# Antibody changes against 4-oxalocrotonate tautomerase

A negatively charged loop aspartate marks this site on bacterial 4-oxalocrotonate tautomerase, alongside an arginine, a leucine and two helical prolines. The binder is an antibody Fv. All structures here are predicted, and every binding outcome is computed from them rather than measured.

Target: MPLLNIDMLRGKTPTENKKVLDAIHTAVVEAFEVPERDRYQILNLHDPSEMILLDTGLGFDRSDNQLVIRVTSKKRSEKQKQLFYKRVTERLLDECQIEPRDVMISIVENGDADWSFGYGEAQFLTGKL

Starting design: VH: QVQLQESGPGLVKPSETLSLTCTVSGFSVSDSDWHWVRQAPGKGLEWLGVIYSDGKTYYNTPFTSRLTISVDTSKNQFSLKLSSVTAADTAVYYCARQEGFAELHWGQGTLVTVSS VL: EIVLTQSPDFQSVTPKEKVTITCRASQSIRNYLHWYQQKPDQSPKLLIKHATTLLSGIPSRFSGSGSGTDFTLTINSLEAEDAATYYCQQAFSKPLTFGQGTKLEIK

Numbering is sequential along each chain. Binder residues are marked heavy or light, and all others belong to the target. Each round is made on, and compared with, the best design so far, called the reference.

## Heavy F101I

Q: Is heavy F101I bad news for binding?

A: No, good news: predicted binding rises. In CDR-H3, phenylalanine rests against Leu9, Arg10 and Asp64. Isoleucine trades Arg10 for Pro48, and light His50 gains a hydrogen bond to Asp64. The smaller, branched side chain may fit better. This becomes the reference.

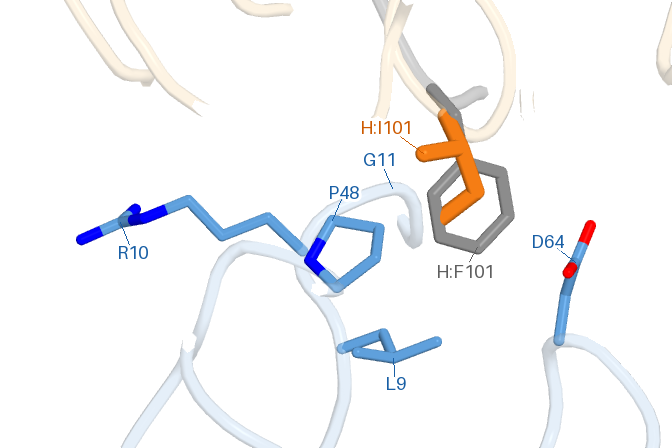
Heavy F101I beside Leu9, Arg10, Pro48 and Asp64, with the old side chain gray, the new orange and target residues blue. Throughout, dashed lines are the polar contacts of just the one model drawn; only those that persist from model to model count as bonds in the text.

## Light F92H, S93Y and K94Y

Q: What happens to binding with light F92H, S93Y and K94Y?

A: Predicted binding decreases sharply. In the reference's CDR-L3, light Phe92 lies against Pro48 and Ser49, light Ser93 grazes Asp47 and Ser49, and light Lys94 salt-bridges Asp47. The variant cannot be placed reliably, so lost packing and charge pairing are only suspected causes.

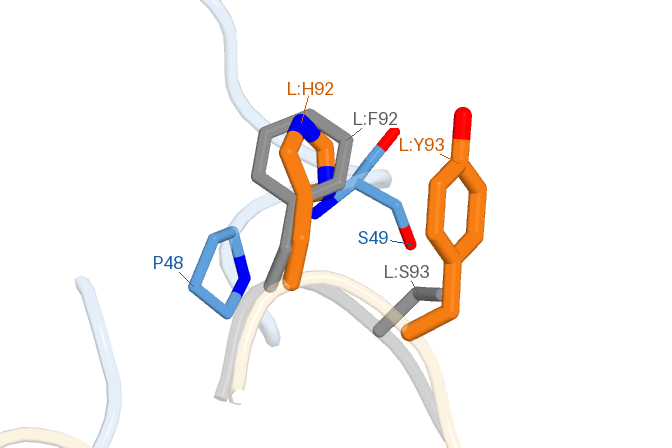
Light F92H and S93Y near Pro48 and Ser49.

## Light S93A

Q: Does light S93A push affinity up or down?

A: Neither, the prediction suggests. Serine brushes Asp47 and Ser49, and alanine only Ser49, so the hydroxyl seems dispensable. The reference stays.

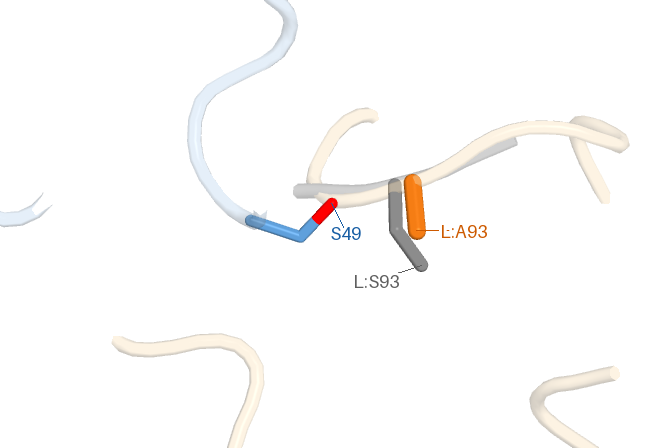
Light S93A beside Ser49.

## Heavy S53A

Q: Is heavy S53A bad news?

A: No, the predicted news is neutral. Either residue meets Pro14 from CDR-H2, suggesting a small side chain suffices. Light His50 gains packing against Asp64, while light Tyr32 loses its hydrogen bond there. The change is not kept.

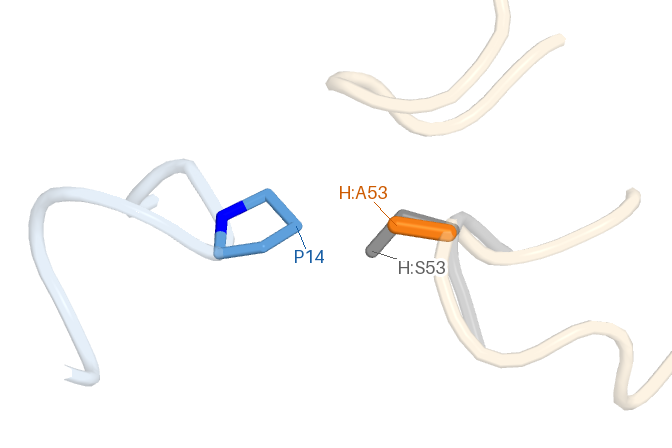
Heavy S53A beside Pro14.

## Heavy Y52D, light Y32L and light F92I

Q: What follows from heavy Y52D with light Y32L and F92I?

A: Modelled binding falls steeply. Three aromatic rings go: heavy Tyr52 against Arg10, light Phe92 against Pro48 and Ser49, and CDR-L1's light Tyr32, which meets Pro48 and hydrogen-bonds Asp64. No dependable pose emerges, and no single change can be blamed.

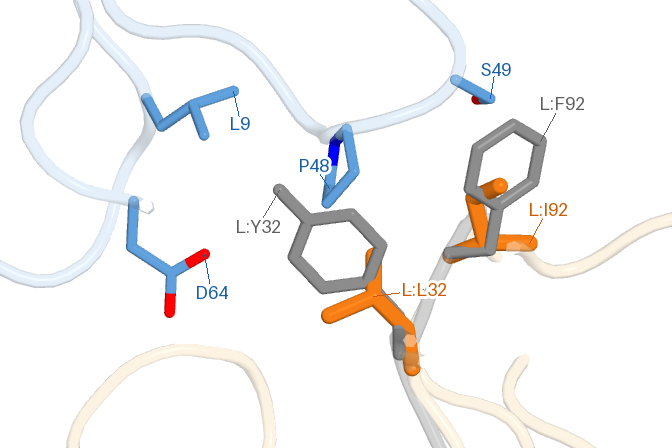
Light F92I and Y32L near Leu9, Pro48, Ser49 and Asp64.

## Heavy G100Y, light S93Q and light K94Y

Q: Which way does affinity go with heavy G100Y plus light S93Q and K94Y?

A: Far down, as computed. Heavy Gly100 in CDR-H3 skims Arg10 and Gly11, where tyrosine may be too bulky, and replacing light Lys94 removes the charge paired with Asp47. Without a trustworthy model of the complex, both explanations are tentative.

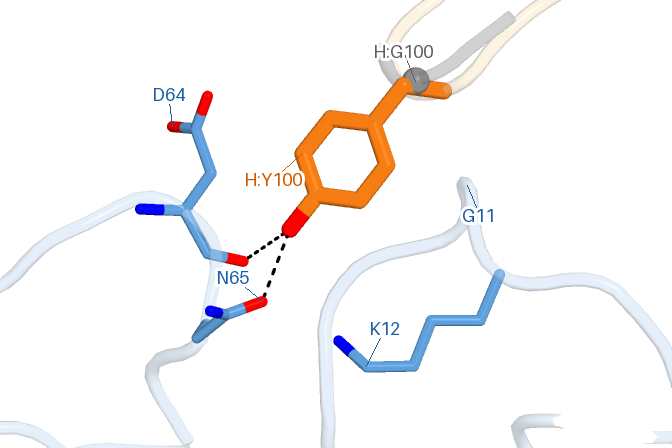
Heavy G100Y near Gly11, Lys12, Asp64 and Asn65.

## Light F92D

Q: Frankly, does light F92D hurt?

A: Yes, predicted binding suffers. Aspartate keeps the backbone hydrogen bonds and packing with Ser49 but loses Pro48, whose nonpolar ring probably prefers phenylalanine. Light Tyr32 also loses its bond to Asp64. New contacts, from light Arg30 to the Pro48 backbone and light Lys94 to Asp47, do not compensate.

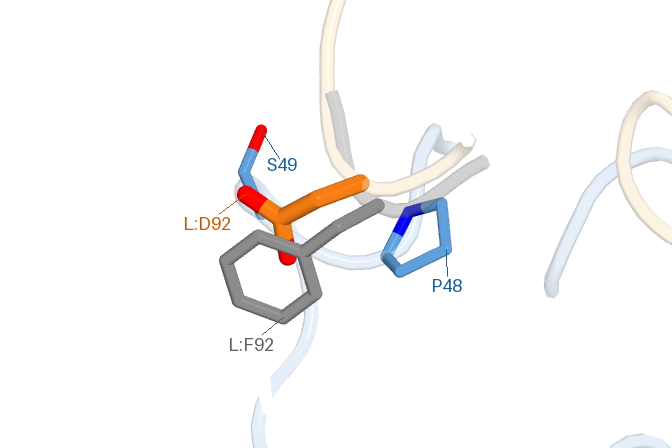
Light F92D beside Pro48 and Ser49.

## Heavy D31F, Y52F and S53R

Q: Suppose heavy D31F, Y52F and S53R go in. What happens?

A: Expected binding decreases greatly. Beforehand, heavy Asp31 in CDR-H1 grazes Thr13 and Pro14, heavy Tyr52 meets Arg10, and heavy Ser53 meets Pro14. Two larger side chains might crowd Pro14, but the new pose is too uncertain to tell.

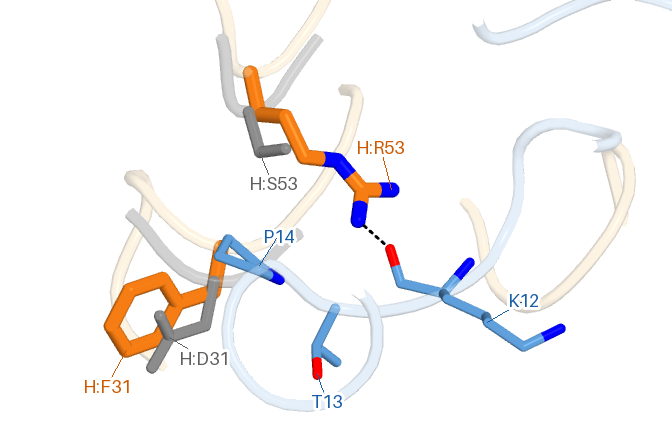
Heavy S53R and D31F near Lys12, Thr13 and Pro14.

## Heavy D31E, heavy S53A and light T52S

Q: Do heavy D31E and S53A with light T52S move affinity up or down?

A: Up, in the prediction. Where aspartate hardly reaches, heavy Glu31 hydrogen-bonds Thr13 and Thr15, including the latter's backbone, and rests against Pro14. Heavy Ala53 still meets Pro14, light position 52 in CDR-L2 has no steady contact either way, and light His50 gains packing against Asp64. Glutamate's extra reach is the likeliest explanation, though it is not tested alone. All three changes enter the reference.

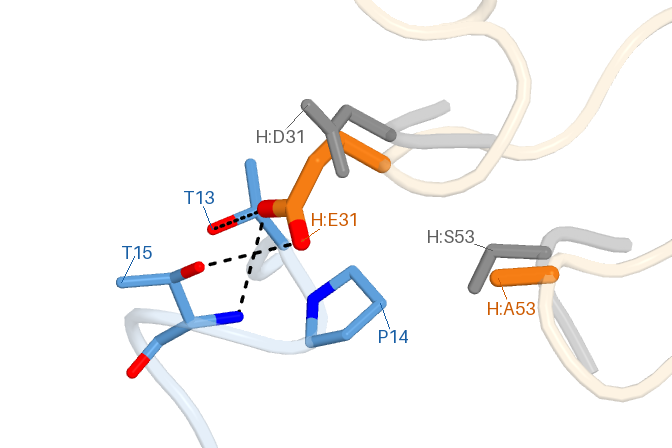
Heavy D31E and S53A beside Thr13, Pro14 and Thr15.

## Heavy D33N, Y52P and G100N

Q: Are heavy D33N, Y52P and G100N bad news?

A: Yes, modelled binding suffers. Proline loses the tyrosine's contact with Arg10, while both asparagines remain as peripheral as their predecessors. Light Arg30 gains a bond to the Pro48 backbone, but light Lys94 now sits near the likewise positive Arg10. Lost packing and repulsion may both contribute.

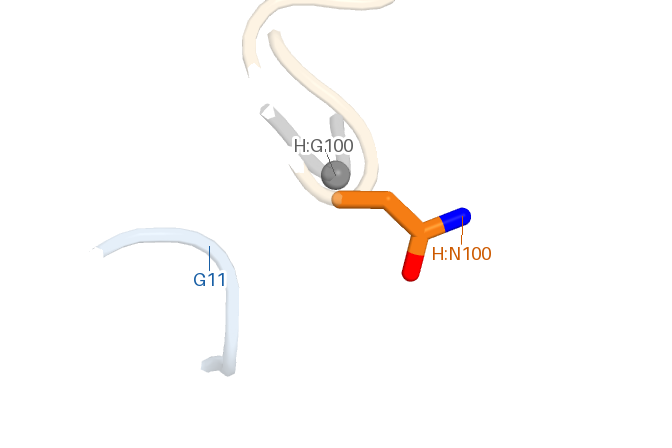
Heavy G100N beside Gly11.

## Heavy Y58K, light H50R and light S93A

Q: What becomes of binding with heavy Y58K plus light H50R and S93A?

A: Predicted binding increases. In CDR-L2, light Arg50 forms a salt bridge with Asp64, replacing histidine's hydrogen bond and packing. Heavy position 58 has no steady contact before or after, and light Ala93 only brushes Ser49. Charge pairing plausibly helps, but its share is unknown. All three changes join the reference.

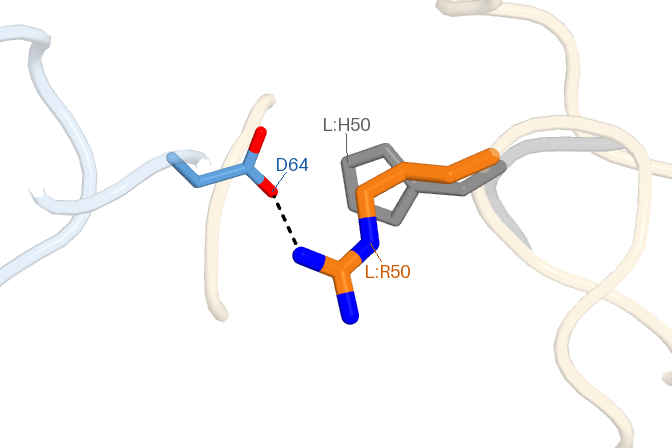
Light H50R beside Asp64.

## Heavy E31R

Q: Does heavy E31R raise or lower affinity?

A: It lowers predicted affinity. Glutamate's hydrogen bonds to Thr13 and Thr15 vanish, and arginine merely skims those residues and Pro14. The hydroxyls and backbone here appear to favor a hydrogen-bond acceptor, which arginine's side chain is not.

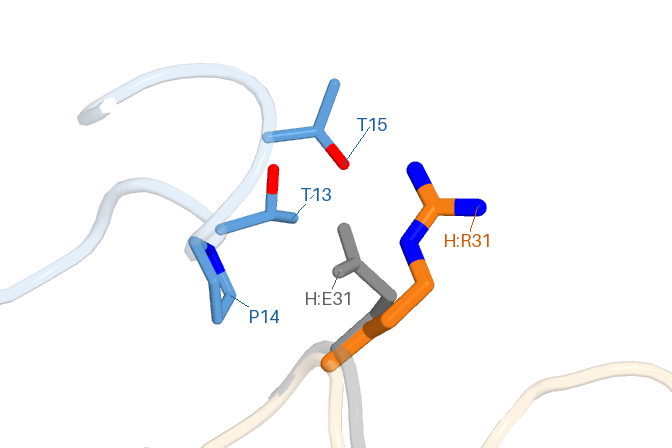
Heavy E31R beside Thr13, Pro14 and Thr15.

## Heavy V29I, heavy K58P and light R50H

Q: Do heavy V29I and K58P with light R50H spell trouble?

A: No, computed binding is about level. Neither heavy position holds a steady contact. Light His50 swaps the Asp64 salt bridge for a hydrogen bond and packing, while Arg10 gains a salt bridge with heavy Asp54 and a like-charged neighbor in heavy Lys56. These shifts may cancel, or arginine may offer little over histidine. The reference stands.

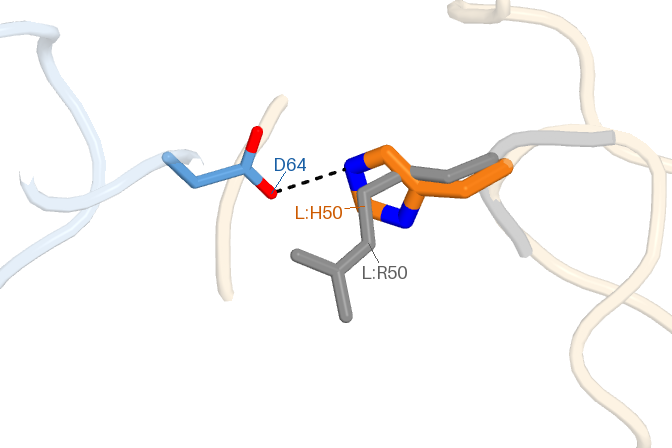
Light R50H beside Asp64.

## Light R30Y

Q: What does introducing light R30Y do?

A: Predicted binding stays put. In CDR-L1, arginine grazes Pro48 and Met51, whereas tyrosine settles against Ile52. The contacts do not explain why this brings no gain, and the change is not kept.

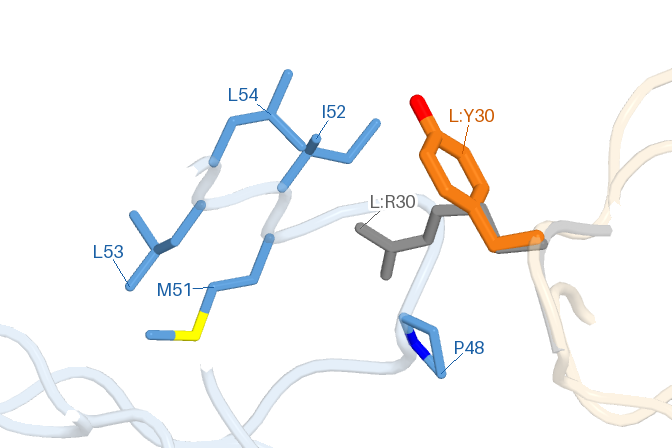
Light R30Y near Pro48, Met51 and Ile52.

## Heavy E31W, Y52E and G100T

Q: Up or down for affinity with heavy E31W, Y52E and G100T?

A: Far down, by prediction. Tryptophan loses the bonds to Thr13 and Thr15, heavy Ala53 loses its packing against Pro14, and heavy Thr100 remains peripheral. New salt bridges, from heavy Glu52 and heavy Asp33 to Arg10 and from heavy Lys58 to Asp47, apparently cannot offset the losses.

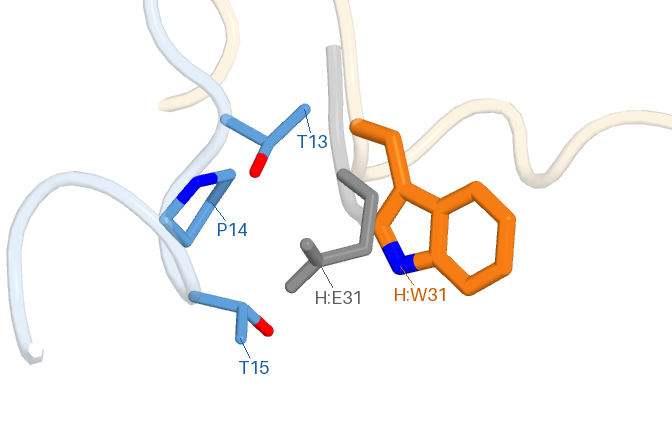
Heavy E31W beside Thr13, Pro14 and Thr15.

## What the predictions favor

The best design comes from round 11 and is predicted to bind far better than the start. It carries heavy D31E, S53A, Y58K and F101I, with light H50R, T52S and S93A.

Final design: VH: QVQLQESGPGLVKPSETLSLTCTVSGFSVSESDWHWVRQAPGKGLEWLGVIYADGKTKYNTPFTSRLTISVDTSKNQFSLKLSSVTAADTAVYYCARQEGIAELHWGQGTLVTVSS VL: EIVLTQSPDFQSVTPKEKVTITCRASQSIRNYLHWYQQKPDQSPKLLIKRASTLLSGIPSRFSGSGSGTDFTLTINSLEAEDAATYYCQQAFAKPLTFGQGTKLEIK

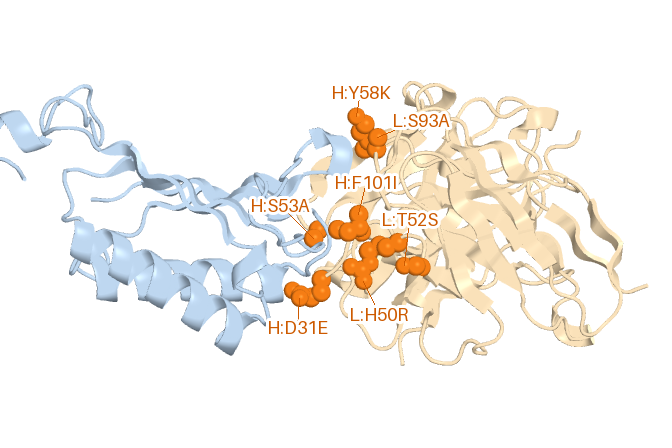
The final complex, with the target pale blue, the binder pale orange and side chains that differ from the start as orange spheres.

On the heavy chain, the predictions favor a long acceptor, glutamate, at 31 for Thr13 and Thr15, a small residue at 53 against Pro14, and branched, nonpolar isoleucine at 101 against Leu9 and Pro48. Heavy Tyr52 against Arg10 seems worth keeping, though it is never changed alone.

On the light chain, they favor aromatic rings at 32 and 92 around Pro48, arginine or histidine at 50 for Asp64, and lysine at 94 for Asp47. Of these positions, only 92 is tested alone.

They disfavor arginine at heavy 31, aspartate at light 92, and combinations that put bulky rings at heavy 31 or 100. Extra salt bridges appear to be no substitute for well-placed hydrogen bonds and close packing.